A minibinder against a superfamily II helicase from Prolixibacteraceae

The target is a Prolixibacteraceae protein, possibly a single domain, classed among the superfamily II DNA or RNA helicases. The structures and effects on binding described here come from a prediction model, so they are presumably sensible estimates, but none has been measured.

Target sequence: MKDSNGWKIVSTYSTKQAVDDGFLVKVDSEASKEAGIKFPVYLTRAAWDKYVEVPKGMEQVQNLSGRLWDVMFMFAFQARKVSSNFLQFDFISFLPDEGNWEPNEKLESPENRLNRLVTLKAVIQAQDFDDPSPAIFIMKPNED

Starting binder, 93 residues: SLIEIRRAKNRANNLFLQAKLLIKQKKNDDDKDDDDDKDSHWVDKKDFKKSPVDVFKKAIDKFFKALEEAGEDVDEAKKEYNKQFDAIIKELQ

Predicted starting complex, target first:
């Protein structure tokens, strides 16, 4: 018999399919290479939509390329300090003061209510089932 | 344009806050530098010859230079950010 759990093996969900379905966003390789990152970078849709996409109403003060640059470089600076395939990093994200605070976010200072100290996690693992080369997956700390 | 000036000022402030965060993290870690020759599995160490703060400062300088070339008057803002970055760089030393 199979193990005592008896549960059906969950079907695998590929990185390629997750990107095609919109659950992952592949970072443009020029952006990641600019930060010195050696491998492909993916963000979960949740992390991308909150910290990279320009928030509604902030288009006059923000652009997507700058927000992406901050995530890439702050990850890279932390990643140079460690050799683990799991790490967390902090960065400052400019976000509307709309009561949409998440557990991974803290006020940077009382004077800067629109600037949040944000923690994300990165997991480095095989890019896909048929590609053992490393890829970097960045997400909110409470995502699986 | 006014939008470009607003974006440049906001961007410079964001970069300054990132640099401030890096300084705070260095102080809080009680950090002895890891061996400079330690390999990084994920990041090419050649790209980090300079301090991370210097990387952010140079990014800000590019925004101000582009605005100056477009005819915008950024002298006061540029002086303020240079002063603040000089203070941060001294604190790192």
């Amino acid at each position: 018999m199979k193990d005592s759990n008896g549960w059906k093996i969950v079907s695998t969900y590929s990185t390629k399919q997750a990107v095609d379905d919109g659950f992952l966003v592949k970072v443009d390789s020029e952006a990641s290479k600019e930060a010195g990152i050696k491998f492909p970078v993916y963000l979960t849709r949740a992390a991308w939509d909150k910290y990279v996409e320009v928030p509604k109403g902030m288009e006059q003060v923000q652009n997507l390329s700058g927000r992406l640059w901050d995530v890439m470089f702050m990850f890279a600076f932390q990643a140079r300090k460690v050799s683990s395939n799991f790490l967390q990093f902090d960065f400052i994200s400019f976000l509307p003061d709309e009561g949409n605070w998440e557990p991974n976010e803290k006020l940077e200072s009382p004077e800067n209510r629109l600037n949040r100290l944000v923690t994300l996690k990165a997991v480095i693992q095989a890019q896909d089932f048929d590609d053992p080369s490393p890829a970097i997956f960045i997400m909110k700390p409470n995502e699986d | 344009s006014l939008i470009e000036i607003r974006r440049a000022k906001n961007r410079a402030n964001n970069l300054f806050l990132q640099a401030k965060l890096l300084i705070k993290q260095k102080k809080n870690d009680d950090d002895k530098d890891d061996d400079d020759d330690k390999d990084s599995h994920w990041v090419d160490k050649k790209d980090f010859k300079k301090s991370p703060v210097d990387v952010f400062k140079k990014a800000i300088d590019k925004f101000f230079k582009a605005l100056e070339e477009a005819g915008e008057d950024v002298d006061e803002a540029k002086k303020e950010y240079n002063k603040q970055f000089d203070a941060i760089i001294k604190e790192l030393q």

The binder meets the target with two helices and the intervening loop. Its first helix runs from the target's Glu59–Gln62 loop across helical Asp70 and Met74 to the Asp90–Ile92 strand. Its loop pairs with the backbone of target Gly36 and Lys38, and its second helix covers target Trp69, Phe73 and Phe77. Each mutant of the binder is compared with the incumbent, the best design so far.

(1) R7I replaces a first-helix arginine that touches target Val61 and hydrogen-bonds to the Glu59 backbone. Predicted affinity is essentially unchanged. Isoleucine lies along target Gln60 through Asn63, perhaps making up for the lost bond.

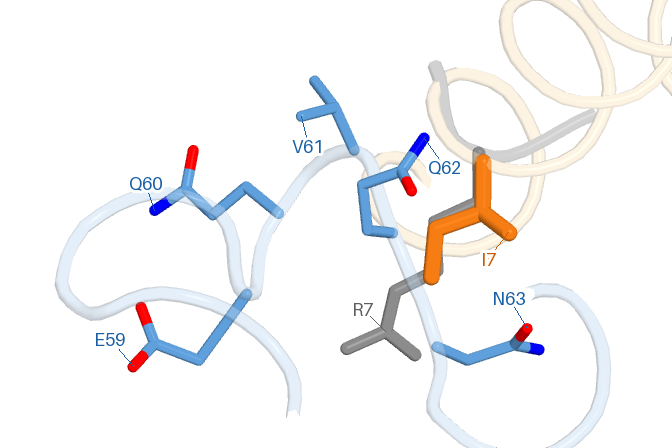
R7I beside target Glu59–Asn63, with the old side chain gray, the new one orange and target residues blue. Each close-up shows one of several predicted models, with close polar atoms joined by dashes; the description keeps to bonds found in a majority of the models.

(2) L17W enlarges a first-helix leucine resting against target Ile92 and Asn115. The substitution is expected neither to help nor to hurt. Tryptophan also reaches target Glu108, Ser109 and Asn112, so there is room here, but apparently little to gain.

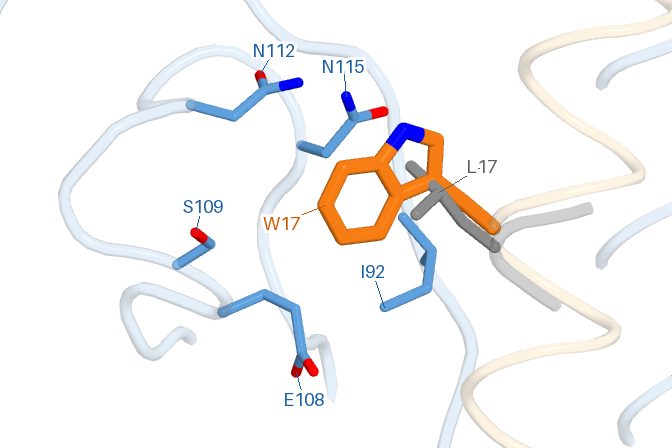
L17W with target Ile92, Glu108, Ser109, Asn112 and Asn115.

(3) I3L, L21Y and D47E come together. Ile3 grazes target Gln60, loop residue Asp47 touches target Gly36, and first-helix Leu21 sits among target Met74, Asp90, Phe91, Ile92 and Leu117. Predicted affinity falls. Tyr21 hydrogen-bonds to Asp90 but leaves Met74, Phe91 and Ile92, while Leu3 settles against Gln60 and Glu47 recedes from Gly36. The tyrosine may fit poorly, though its effect is not isolated.

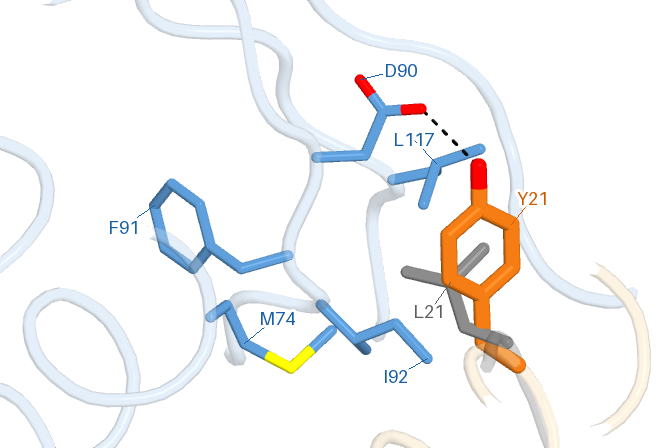
L21Y with target Met74, Asp90, Phe91, Ile92 and Leu117.

(4) R7I returns with S40E and E72V. Besides Arg7, this alters loop Ser40, hydrogen-bonded to target Lys38 and Ala79, and Glu72, which has no lasting target contact. Predicted binding holds level. Ile7 touches target Val61 and Asn63, and neither Glu40 nor Val72 engages the target, suggesting that the serine's bonds are dispensable.

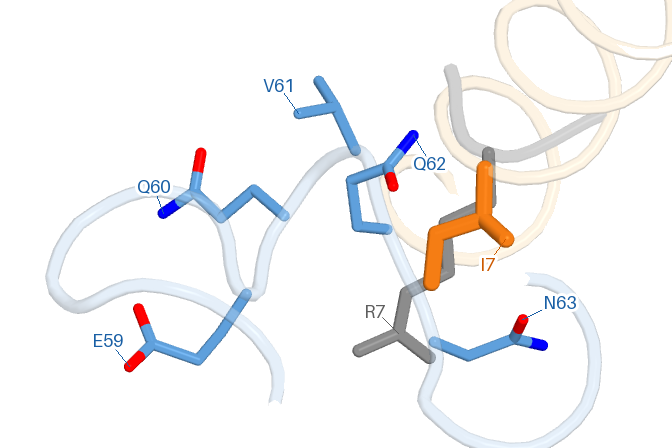
R7I with target Glu59–Asn63.

(5) I3W puts a large ring where the first helix only brushes target Gln60. Predicted affinity scarcely moves. Tryptophan makes fuller contact with Gln60, but covering this polar loop residue seems to offer little.

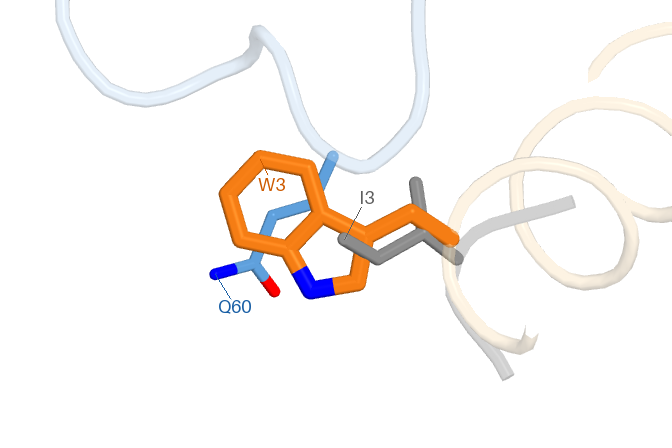
I3W with target Gln60.

(6) Q25E, F48E and A59N span both helices. Gln25 skims target Asp90, Phe48 lies against target Ala76, Phe77 and Arg80, and Ala59 touches target Trp69. The mutant is expected to be a weaker binder. Asn59 still meets Trp69, but Glu48 retains only a glancing contact with Arg80, and Glu25 approaches the like-charged Asp90. Lost hydrophobic burial and repulsion could both contribute.

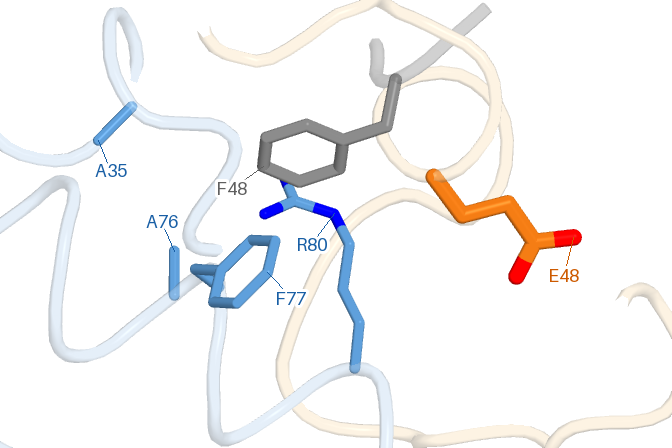
F48E with target Ala35, Ala76, Phe77 and Arg80.

(7) L21A shortens the leucine between target Met74 and the Asp90–Ile92 strand, while D34E and K38H change loop residues with no persistent target contact. Predicted affinity stays about the same. Ala21 keeps only Ile92, Glu34 brushes target Lys81, and His38 hydrogen-bonds to the target Arg80 backbone. Either the leucine matters less than its contacts suggest, or the loop changes compensate.

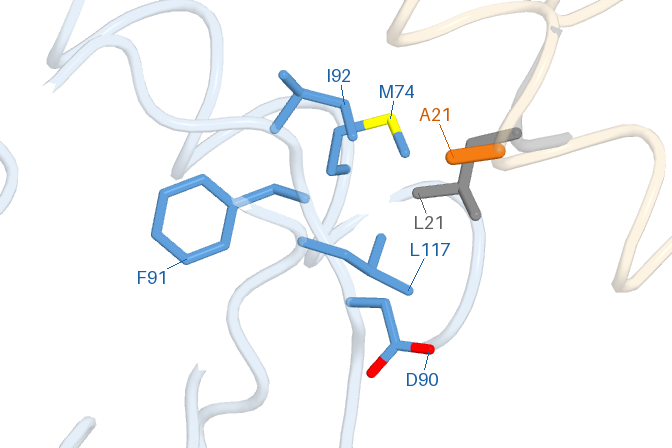
L21A with target Met74, Asp90, Phe91, Ile92 and Leu117.

(8) H41F replaces a loop histidine touching target Ser83. No appreciable change in binding is predicted. Phenylalanine adds target Ser84, but small polar neighbors probably offer a hydrophobic ring little reward.

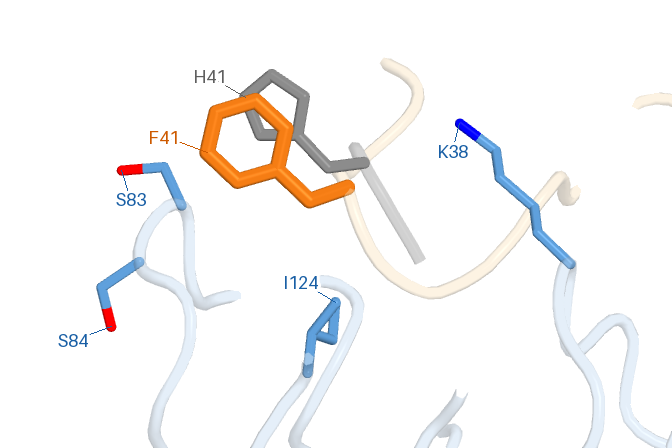
H41F with target Lys38, Ser83, Ser84 and Ile124.

(9) V43A trims a loop valine nestled among target Gly36, Ala76 and Ala79. This is predicted to diminish binding. Alanine reaches only Ala76, and binder Ser40, His41 and Asp47 also lose contacts. The branched side chain probably fills a hollow and steadies the surrounding loop.

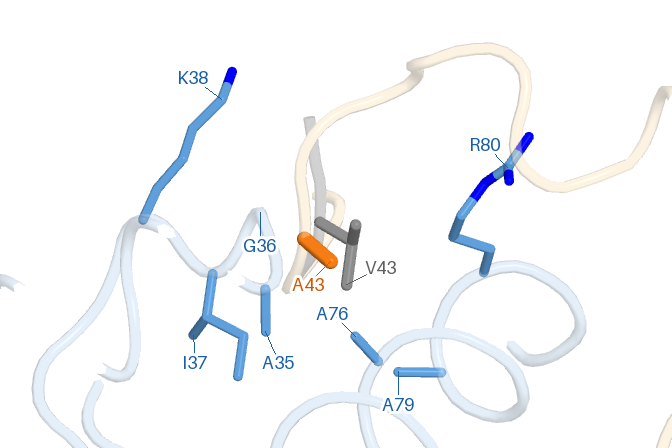
V43A with target Ala35–Lys38, Ala76, Ala79 and Arg80.

(10) N14H, Q18P and K50E are combined. First-helix Gln18 touches target Met74 and hydrogen-bonds to Asp70 and the Ile92 backbone. Asn14 lightly contacts target Gln62, Asp70, Phe94 and Asn115, and Lys50 grazes target Arg80. Predicted affinity decreases. The binder adopts a different pose, with Pro18 at target Ser83 and the other new residues disengaged. Proline may disrupt the helix, although the substitutions cannot be separated.

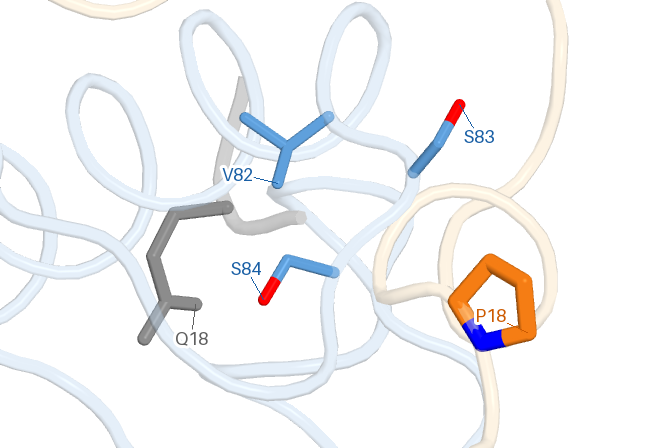
Q18P with target Val82, Ser83 and Ser84, the old binder superimposed on the new pose.

(11) V55I lengthens a second-helix valine facing target Trp69, Phe73 and Phe77. The mutant is expected to bind about as well as the incumbent. Isoleucine meets the same rings, which apparently accept either branched side chain.

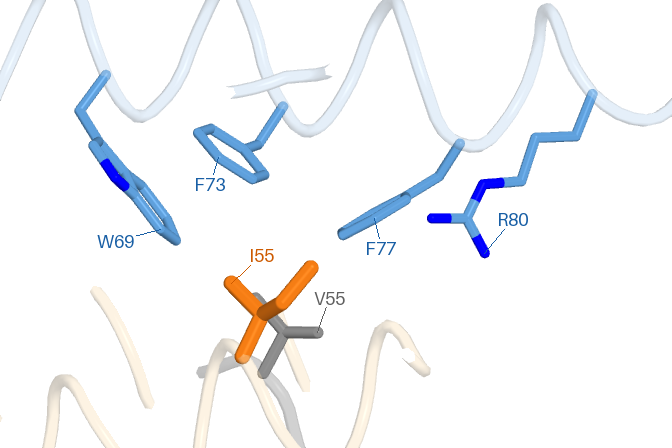
V55I with target Trp69, Phe73, Phe77 and Arg80.

(12) Q18N shortens the glutamine linking target Asp70, Met74 and Ile92. Predicted affinity rises, and the mutant becomes the incumbent. Asparagine gives up Asp70 but retains Met74, Ile92 and the backbone hydrogen bond. The shorter amide may make that bond at less cost in flexibility, though the contacts alone do not explain the gain.

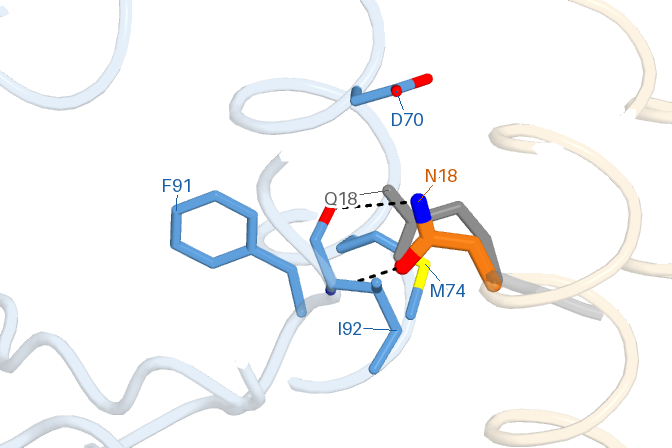
Q18N with target Asp70, Met74, Phe91 and Ile92.

(13) L21V, V43Q and A59M alter the leucine beside the target's strand, the valine among target Gly36, Ala76 and Ala79, and the alanine at target Trp69. Together they are expected to hurt. Met59 keeps Trp69, Val21 loses target Asp90 and Phe91, and Gln43 trades Gly36 for a hydrogen bond to the target Arg80 backbone. Binder Trp42 also loses its backbone pairing with target Lys38, so a disturbed loop is again plausible.

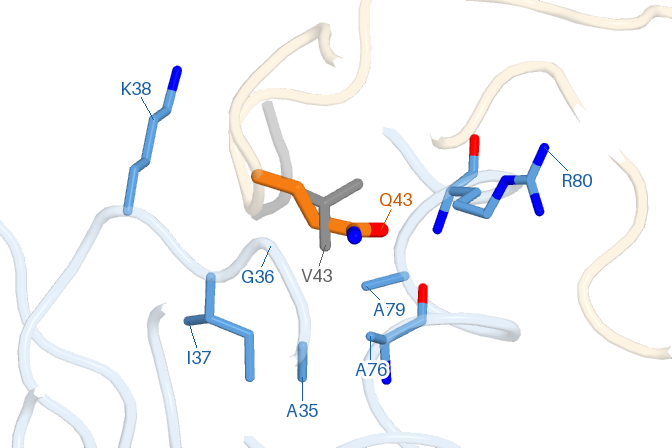
V43Q with target Ala35–Lys38, Ala76, Ala79 and Arg80.

(14) R11I, K38E and D39S change a first-helix arginine and two loop residues lacking stable target contacts. Arg11 forms a salt bridge with target Asp70 and hydrogen-bonds to the Gly66 backbone. A weaker binder is predicted. Ile11 merely skims target Val61 through Asn63, and the loop residues remain disengaged. Losing the arginine's polar interactions is the likeliest cause, though the added negative charge might contribute.

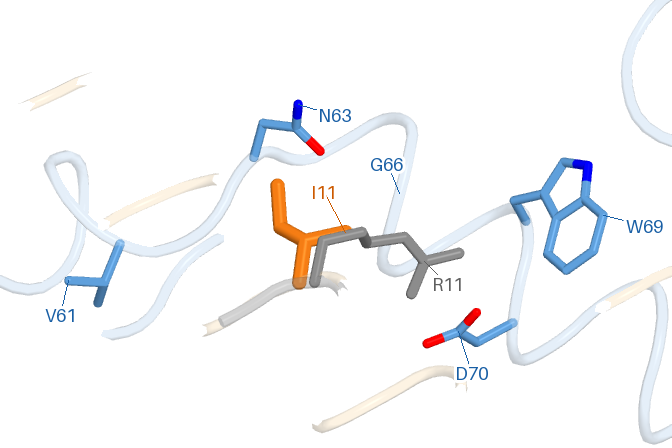
R11I with target Val61, Asn63, Gly66, Trp69 and Asp70.

(15) N18W, W42Q and V43N replace the asparagine bonded to target Ile92, the valine beside target Ala76, and loop Trp42. In the incumbent, this tryptophan is surrounded by target residues including Phe75, Leu87, Ile124 and Ile136. Predicted affinity falls sharply. The binder cannot be placed reliably, so its new contacts are unknown. Removing the loop's hydrophobic anchors could be responsible, as could crowding at position 18.

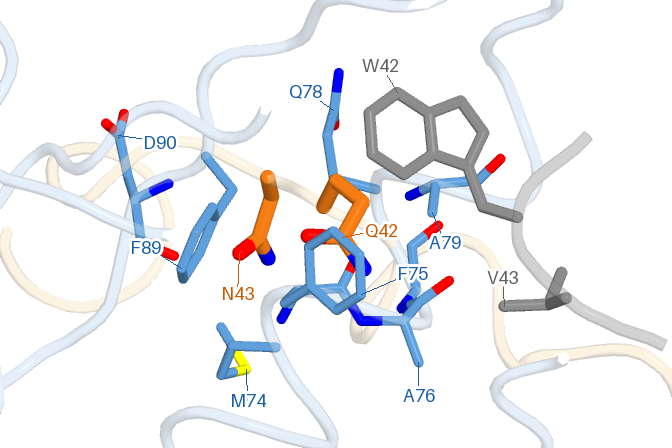
W42Q and V43N, superimposed on the earlier design's pose, with target Met74–Ala79, Phe89 and Asp90.

(16) L21D, D39E and P52D place acids at the leucine near target Asp90, at a loop position without firm target contact, and at a second-helix proline touching target Phe77. The combination is predicted to diminish binding greatly. Asp21 retains only target Met74, Glu39 stays disengaged, and Asp52 forms a salt bridge with target Arg80. Since alanine was tolerated at position 21, charge on these largely hydrophobic surfaces is a likelier problem than lost bulk.

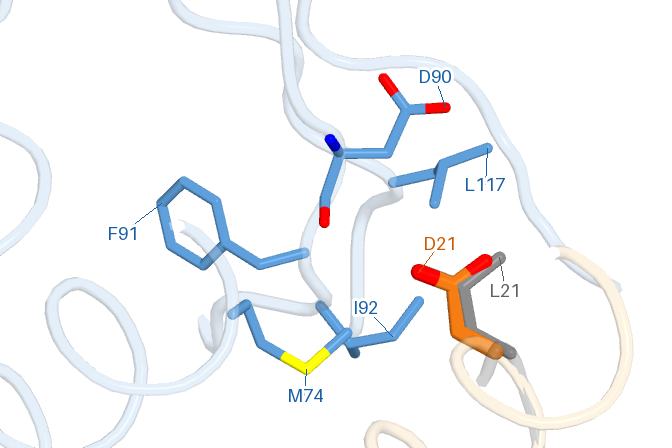
L21D with target Met74, Asp90, Phe91, Ile92 and Leu117.

(17) I3T, R7I and P52L change the isoleucine now resting on target Gln60, the arginine along target Glu59–Val61, and the proline at target Phe77. Predicted affinity increases greatly, and all three pass into the new incumbent. Thr3 only grazes Gln60, Ile7 meets target Gln60, Val61 and Asn63, and Leu52 lies against target Phe73. Binder Leu22 also reaches Phe73, and Lys46 hydrogen-bonds to the target Glu34 backbone. R7I was neutral earlier, so better aromatic packing or a more regular helix from Leu52 is an attractive explanation, but no mutant isolates it.

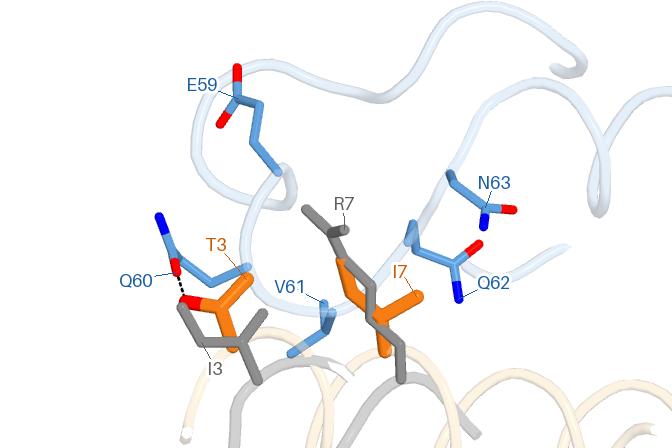
R7I and I3T with target Glu59–Asn63.

(18) L21Y, F48Q and A59K replace the leucine beside the target's strand, the phenylalanine against target Phe73, Ala76, Phe77 and Arg80, and an alanine now without lasting target contact. The mutant is expected to be a much weaker binder. Tyr21 again bonds to target Asp90 at the expense of hydrophobic contacts, Gln48 has only a backbone hydrogen bond to Arg80, and Lys59 touches target Trp69 and pairs with Glu34. These polar interactions apparently cannot repay the lost burial.

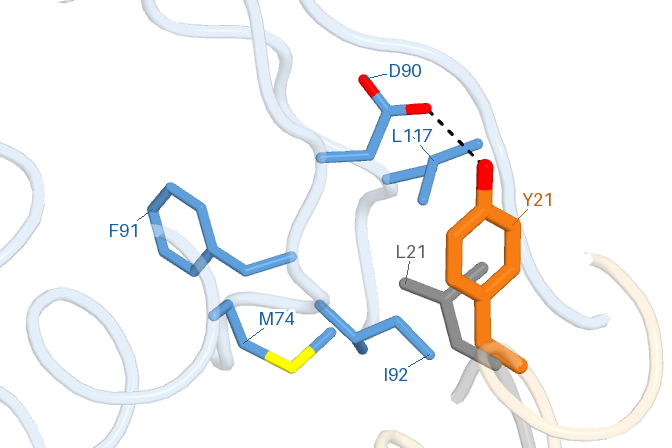
L21Y with target Met74, Asp90, Phe91, Ile92 and Leu117.

The best design overall is mutant 17, carrying I3T, R7I, Q18N and P52L. Its interface is modelled confidently, and its predicted binding is far stronger than that of the starting design.

Final sequence: SLTEIRIAKNRANNLFLNAKLLIKQKKNDDDKDDDDDKDSHWVDKKDFKKSLVDVFKKAIDKFFKALEEAGEDVDEAKKEYNKQFDAIIKELQ

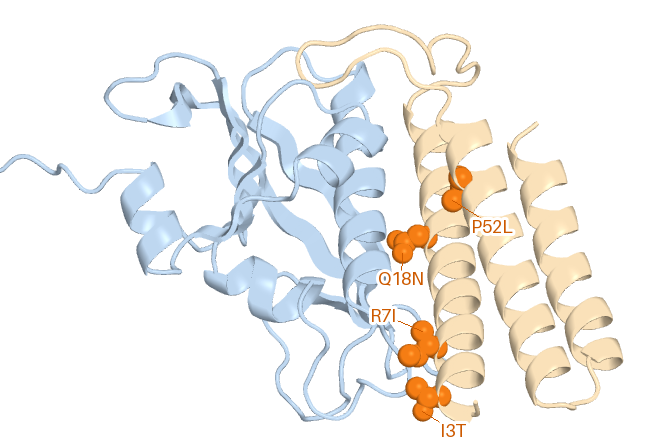
The final complex, with the target pale blue, the binder pale orange and the side chains that differ from the start as orange spheres.

The predictions favor a hydrophobic interface supported by a few polar anchors. In the binder's loop, they favor a large aromatic at 42, in the pocket lined by target Phe75, Leu87 and Ile124, and valine at 43 against target Gly36, Ala76 and Ala79. The target's Trp69, Phe73 and Phe77 surface suits binder Phe48, Leu52 and a branched residue at 55. On the first helix, asparagine is preferred at 18 for the target Ile92 backbone, arginine at 11 for target Asp70, and leucine, or possibly alanine, at 21. Of these preferences, only those at 18, 43 and 55 rest on single substitutions.

Extra bulk at binder positions 3, 17 and 41 brings no predicted benefit. The predictions argue against shrinking Val43 and, from combined substitutions, against polar residues at 42, 43 or 48, proline at 18, tyrosine at 21, and acids near target Asp90 or Phe77. A new hydrogen bond or salt bridge is not expected to help when it displaces hydrophobic packing.